# Fitting a helical minibinder to a bacterial SCP2 domain

The starting design was a 63-residue minibinder with three helices, and its target was an SCP2 domain-containing protein from bacteria. All structures and binding outcomes described here were computed rather than measured.

Target sequence: MKKLLAGVLVSAIAFAKPVFMDAEWAKQFCEVWNNTPELVEKLGKSESWTEVPERKLFLYRKDCGPEKQIQLTIKNENGRAVCVYGGWKKDEKTDNDFLMYADTKRWLEMGRKEYGPMKAMLFGRLKFEGPRFVAMKNMGPFEAFLDKIDEVEADTSRCP

Starting binder sequence: MKELSEEQEEQLIADIKSIVFEYKHDAEKAIKLVKKAIKDALEVNVDDVAKDLALALLAKANQ

Co-folded model of the target and the binder:
């Protein structure tokens, strides 16, 4: 019994995927960010983006409620925009930071490249708070960010 | 906000791009017309989004 339970638990842990936009998802997405040149290199060379040394992205699934948000902390170092933290929200949002939320369905549509950030924001599929002009000046990286949302395999049927 | 069909959404985007192309040398007028096009089509005021969109498109058009 004890050995069977330990074996089953290890196997389940080894194959368990995160819940979409939980802390483990955010940790894995931070790695995806760092392996995406359109994010790391283009934002790292963007005058508007690098106007401050650090920006945070706060994300949640609107249909799950705003109480559990993830945080990505992006530091601008040596011409690169590097994700240094991915997990639960742990810091306060400042005027330099971004909050984005959408229904789960809409997040998945954007990840599948069904439409980009221009359509999503204009037609209300992505709600956005923060320095909007900075995001719009960096539409290429913004599109790449949204395209990568489904890169981390995750359980979308449950809320975090 | 007024819900648009997919065809109406594409038409609005095409109209916005056409306005920016026609008035790429008159940013103030381009912004006014983009705001009006969005307000008329969606029946809501999204002036901040419309302004930022028009400015981004104008910058691209003048590269």
């Amino acid at each position: 019994m004890k050995k069977l339970l330990a074996g089953v638990l290890v196997s389940a842990i080894a194959f368990a995927k995160p819940v979409f936009m939980d802390a483990e998802w955010a940790k894995q997405f931070c790695e995806v960010w760092n392996n995406t040149p359109e994010l790391v290199e283009k934002l790292g060379k963007s005058e508007s983006w690098t106007e401050v040394p650090e920006r945070k992205l706060f994300l949640y699934r609107k249909d799950c409620g705003p109480e559990k948000q993830i945080q990505l902390t992006i530091k601008n170092e040596n011409g690169r925009a590097v994700c240094v933290y991915g997990g639960w929200k742990k810091d306060e949002k400042t005027d330099n930071d971004f909050l984005m939320y959408a229904d789960t369905k809409r997040w998945l549509e954007m990840g599948r490249k069904e439409y980009g950030p221009m359509k999503a924001m204009l037609f209300g599929r992505l709600k956005f708070e923060g320095p909007r002009f900075v995001a719009m000046k960096n539409m290429g990286p913004f599109e790449a960010f949204l395209d990568k949302i489904d890169e981390v395999e995750a359980d979308t049927s449950r809320c975090p | 906000m007024k819900e648009l069909s997919e065809e109406q959404e594409e038409q609005l985007i095409a109209d916005i791009k056409s306005i920016v192309f026609e008035y790429k040398h008159d940013a103030e007028k381009a912004i006014k017309l983009v705001k009006k096009a969005i307000k008329d089509a969606l029946e809501v005021n999204v002036d901040d989004v419309a302004k930022d969109l028009a400015l981004a498109l104008l910058a691209k058009a003048n590269q």

How the starting design sat on the target was uncertain, so none of its contacts could be trusted. Each trial made one or more replacements in the parent sequence, meaning the best design up to that point, and was judged against that parent.

## The binder's helices and its N-terminal loop

The first trial made the replacement I38F in helix 2, where the isoleucine had no established partner on the target. By the prediction, I38F probably impaired binding. The variant had no dependable placement either, leaving no contacts to explain the loss. Phenylalanine is larger and flatter than isoleucine, so a poor fit was one possibility.

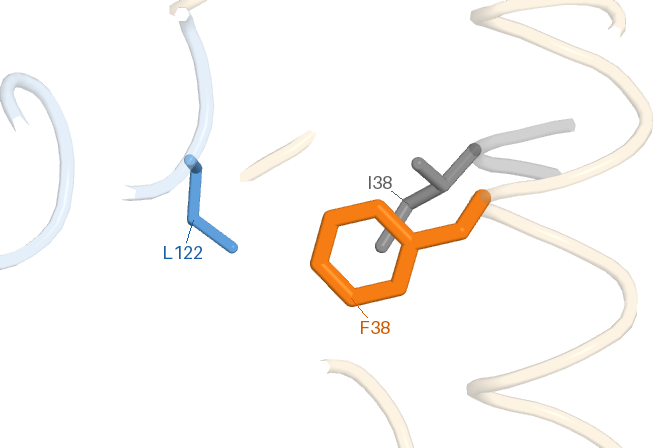
I38F beside target L122, with the old side chain in gray, the new one in orange and the target in blue. These views use one predicted model apiece and draw its polar contacts as dashes; the description keeps to bonds found in a majority of the models.

I13Y put a tyrosine in helix 1, in place of another isoleucine with unknown contacts. The variant's modelled grip on the target was looser than before. Its position remained unclear, though a bulky ring with a polar hydroxyl may have suited the site less than a compact hydrocarbon did.

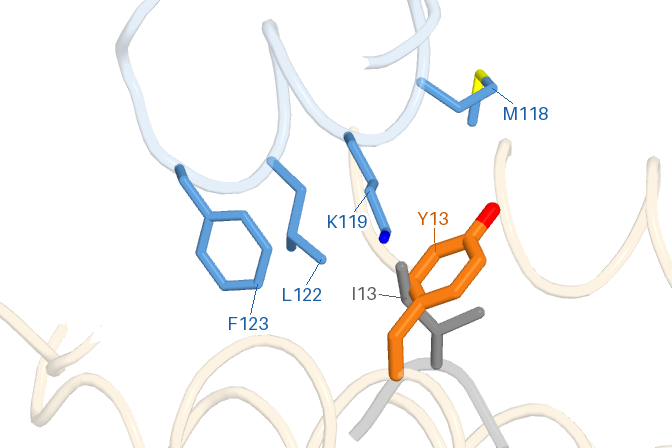
I13Y with target M118, K119, L122 and F123.

E9K reversed the charge of a helix 1 glutamate that had no assigned partner. Introducing it lowered the binder's predicted affinity. No reliable arrangement emerged, so the result could only suggest that the negative charge was useful or the positive one unwelcome.

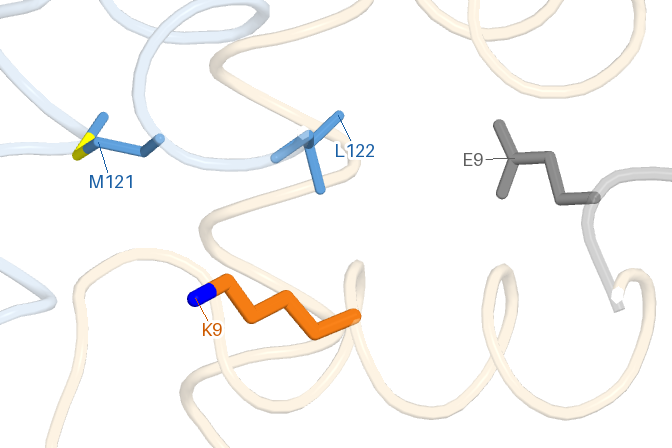
E9K near target M121 and L122, with the old binder laid onto the new pose.

L53A cut a helix 3 leucine, its contacts also undetermined, back to a methyl group. The direction of predicted binding was downward, and the complex stayed ill defined. Alanine is very comfortable in helices, which made lost hydrophobic packing a likelier cause than a disrupted backbone.

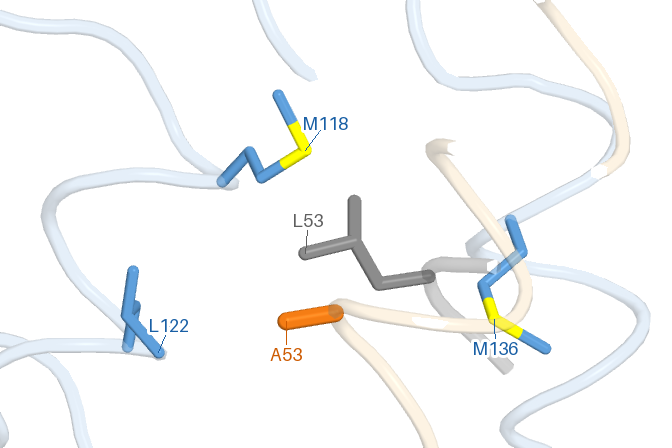
L53A with target M118, L122 and M136.

E10Q+D48Q+L55N put amide side chains at one position in helix 1 and two in helix 3, none with known contacts. Computationally, this binder bound less favorably than the parent sequence. It had lost two negative charges and a hydrophobic side chain at once, and without a credible complex their effects could not be separated.

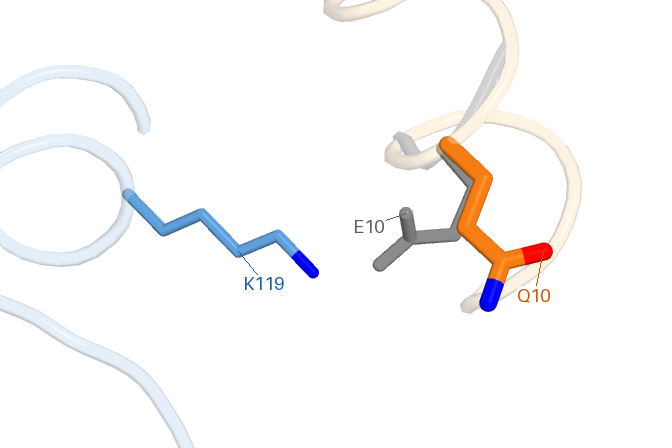
The E10Q replacement beside target K119.

E9R+E10P+I13H changed three closely spaced residues of helix 1, whose position against the target was unknown. The combination was predicted to impair binding, and it gave no trustworthy contacts. Proline lacks the backbone NH that helical hydrogen bonding needs, but the charge reversal or the loss of isoleucine could equally have been responsible.

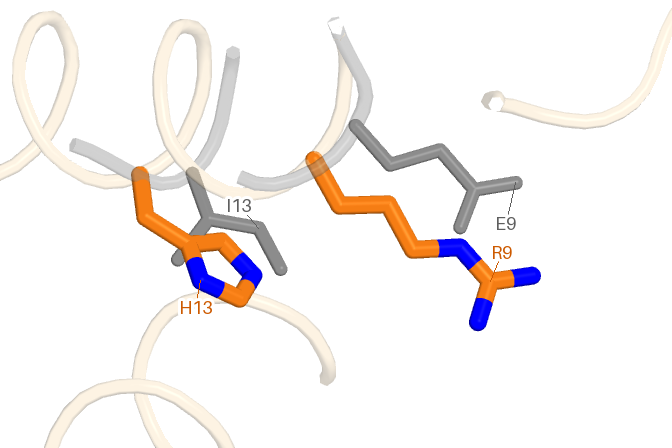
E9R and I13H, with the old binder laid onto the new pose and no target residue close enough to draw.

E9Y exchanged the glutamate at position 9, still without a known partner, for an uncharged aromatic residue. The computed hold on the target was looser than the parent's, and the placement was again doubtful. Since lysine and tyrosine had each done worse here, losing the carboxylate was a simpler explanation than gaining a positive charge.

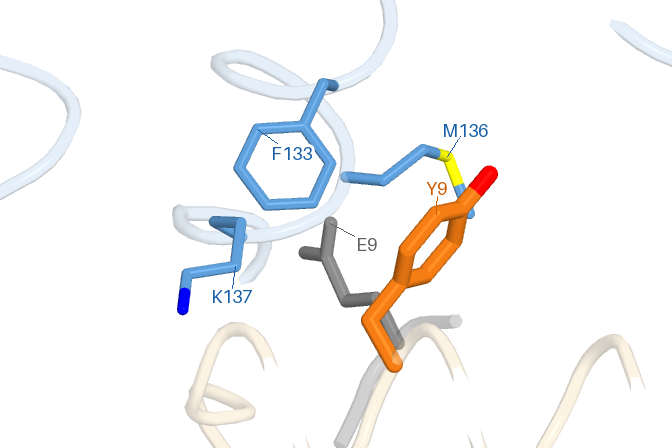
E9Y near target F133, M136 and K137, with the old binder superimposed on the new pose.

L4A+L42Y+A56T altered the N-terminal loop, helix 2 and helix 3, at sites with no settled contacts. Together the replacements reduced the expected affinity, and the uncertain structure did not show why. A shortened leucine, a bulky tyrosine and a threonine less suited to helices than alanine were all candidates.

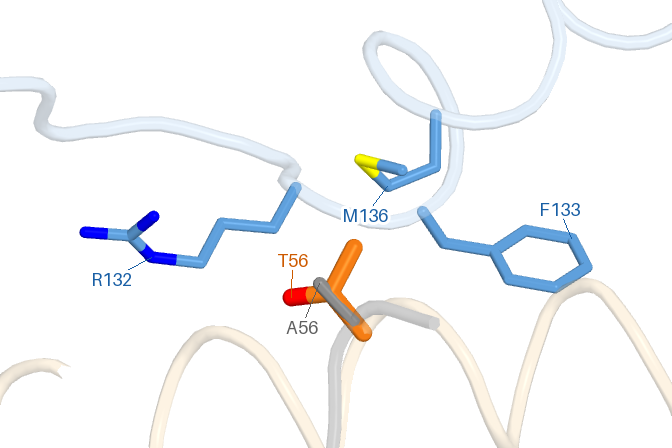
A56T near target R132, F133 and M136, with the old binder laid onto the new pose.

E10Q was then tried alone, neutralizing a helix 1 glutamate whose partner was unresolved. Predicted binding moved downward. The variant could not be placed with confidence, but glutamine is so close to glutamate in size and shape that charge probably made the difference.

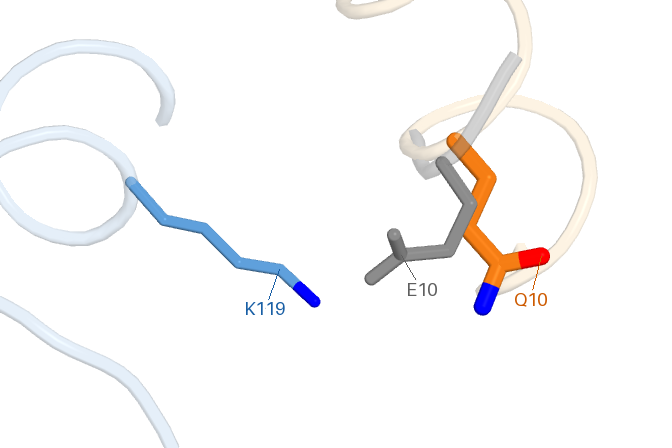
E10Q as a single replacement, with target K119.

L12P placed a proline within helix 1, replacing a leucine with no defined contacts. In the calculation, this binder compared unfavorably with the parent sequence. Its orientation was unresolved too, but proline would be expected both to distort the helix and to offer less hydrophobic surface.

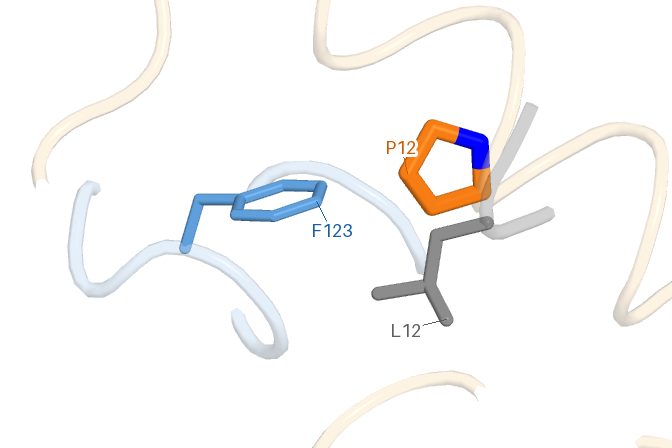
L12P beside target F123.

## Helix 3 and its surroundings

D48L swapped an aspartate near the start of helix 3, with no identified partner, for a hydrophobic residue. The modelling indicated that it probably weakened binding, without supplying reliable contacts. Acidic residues often stabilize the first turn of a helix, and that benefit may have been lost. The starting design was still the parent sequence.

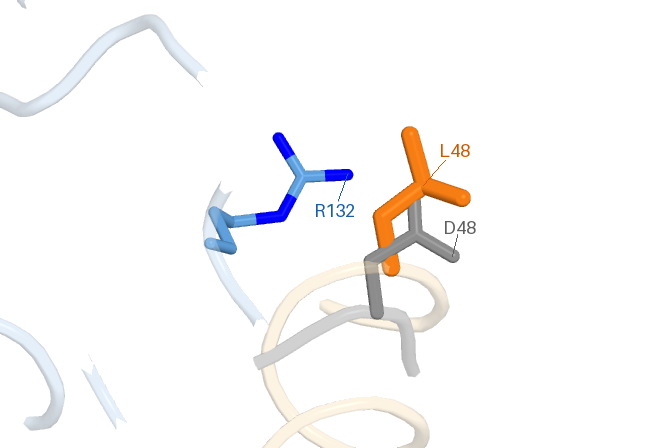
D48L beside target R132.

V49F enlarged the next residue of helix 3, a valine whose contacts were likewise unknown. The variant's predicted grip was far tighter than before. The binder now took up a well-defined position, with its F49 nestled against target M121, L122, R132 and M136.

Those residues came from two helical stretches of the target and offered a largely hydrophobic surface, since even arginine has a hydrocarbon stem. Phenylalanine probably reached across a space that the short, branched valine could not fill. V49F was carried forward into the parent sequence.

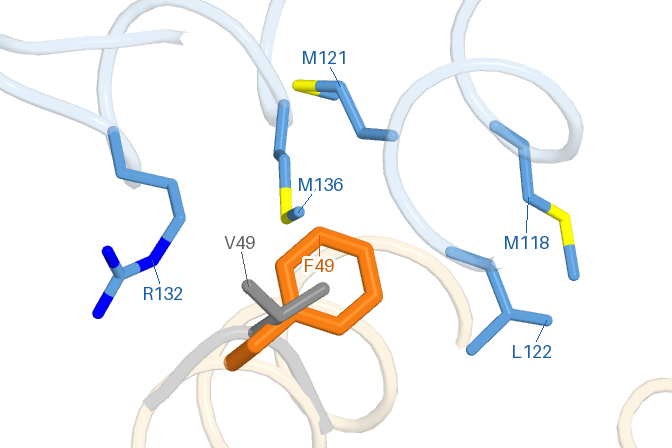
V49F among target M118, M121, L122, R132 and M136.

K17F+A56V+A59E combined one replacement in helix 1 with two in helix 3. In the parent, K17 and A59 made no consistent contact with the target, while A56 rested on target M136. Introducing the three raised the predicted affinity.

Binder F17 now lay against target M118, V56 reached target F133 as well as M136, and E59 formed a salt bridge with target K137. Each change made chemical sense: flexible methionine packs well with aromatic rings, valine offers more nonpolar surface than alanine, and glutamate complements lysine. None was tested alone, so the gain belonged to the set, and all three joined V49F in the parent sequence.

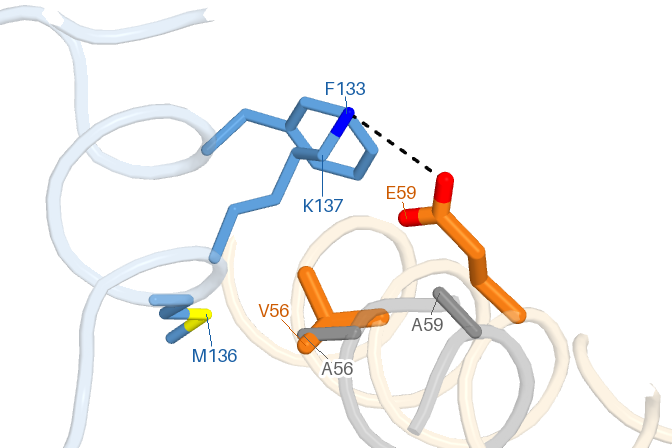
A56V and A59E with target F133, M136 and K137.

V46L lengthened a residue in the loop leading into helix 3, where valine had made no lasting contact with the target. The direction of computed binding was upward. Binder L46 only grazed target L122, which hardly explained the gain, although leucine may also have suited the loop's shape or local packing better. V46L was kept.

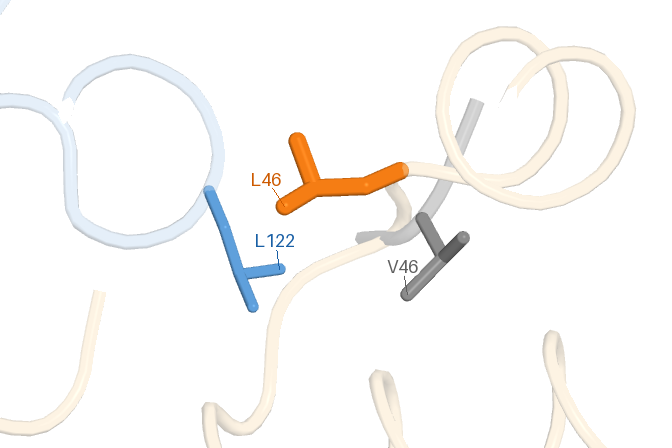
V46L beside target L122.

## The target surface around F123 and L122

E9K was applied again, this time to the updated parent sequence, in which binder E9 leaned on target F123 and formed a salt bridge with R125 in the adjoining target loop. Computationally, the variant bound far less favorably than the parent, and it no longer had a definite position on the target.

Lysine would have broken the salt bridge and brought a positive charge near the arginine. Repulsion may have added to the damage, but loss of the acidic group was the feature shared by the lysine, arginine and tyrosine variants at this position, all of which fared worse. The parent kept E9.

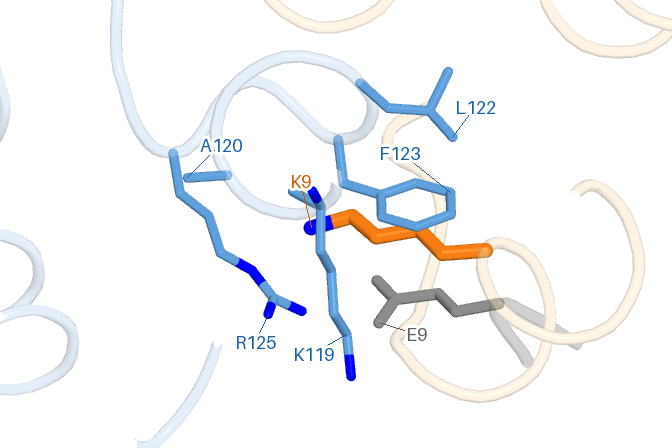
E9K with target K119, A120, L122, F123 and R125, the variant being laid onto the earlier design's pose.

F49L replaced the helix 3 ring that contacted target M121, L122, R132 and M136 with an aliphatic side chain. By the prediction, it probably made little or no difference to binding. Binder L49 still met target M121, L122 and R132 but no longer reached M136, while binder E9 picked up a contact with target K119.

Position 49 therefore seemed to need a hydrophobic side chain with more reach than valine, whether or not it was aromatic. With no clear gain from leucine, F49 stayed.

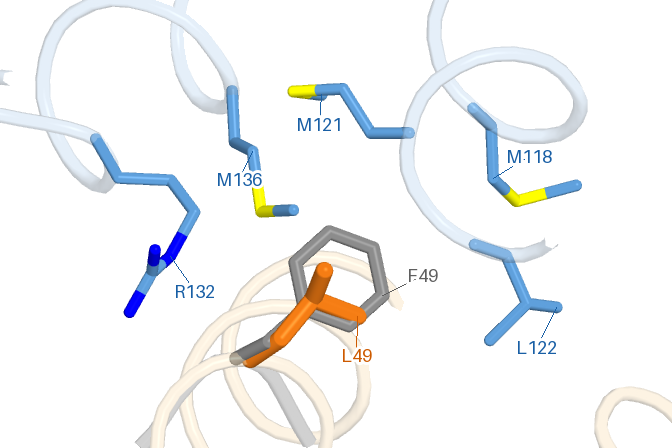
F49L among target M118, M121, L122, R132 and M136.

## The interface as a whole

The best design overall carried K17F+V46L+V49F+A56V+A59E. It was predicted to bind far better than the starting design, and its interface was modelled with confidence.

Final binder sequence: MKELSEEQEEQLIADIFSIVFEYKHDAEKAIKLVKKAIKDALEVNLDDFAKDLALVLLEKANQ

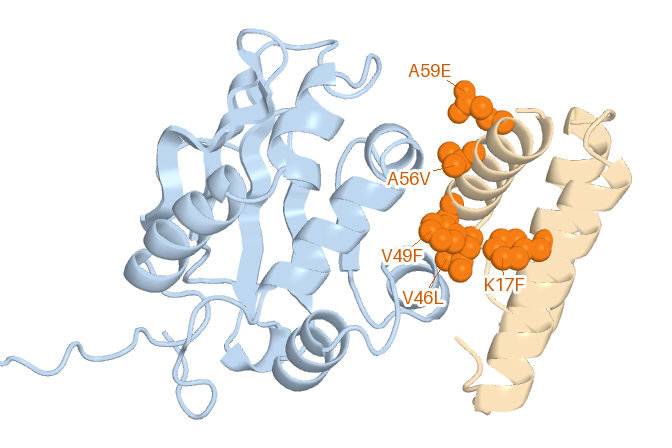
The whole final complex, with the target in pale blue, the binder in pale orange and the side chains that differ from the start as orange spheres.

The predictions favored a binder that covered the target's exposed methionines, leucine and phenylalanines with well-fitting hydrophobic side chains. The clearest case was binder position 49, which faced target M121, L122, R132 and M136 and was served about equally by phenylalanine and leucine. Further along helix 3, L53 met target M118 and M136, L55 met target F133, and V56 met target F133 and M136.

The rest of the binder completed that cover. Its M1, L12, I13 and L42 gathered around target F123, while F17 lay on target M118 and I38 on target L122. Leucine was also preferred to valine at binder loop position 46, despite making little contact.

Around this hydrophobic center, the target presented positive charges, and the favored design answered them with acidic residues. Binder E9 paired with target R125, E10 with target K119, D52 with target R132 and E59 with target K137. Single replacements supported the value of E9 and E10, whereas E59 arrived as part of a set and D52 was never varied.

The changes to avoid in the binder were removing the acids at positions 9, 10 or 48, putting proline into helix 1, and using side chains as short as valine at 49 or alanine at 53. Extra bulk was no general remedy, since tyrosine at 13 and phenylalanine at 38 both did worse than isoleucine. Many of these warnings came from variants of uncertain placement, so their structural causes remained inferences. Overall, the predictions favored intact helices, hydrophobic side chains sized to each site, and a rim of negative charge facing the target's lysines and arginines.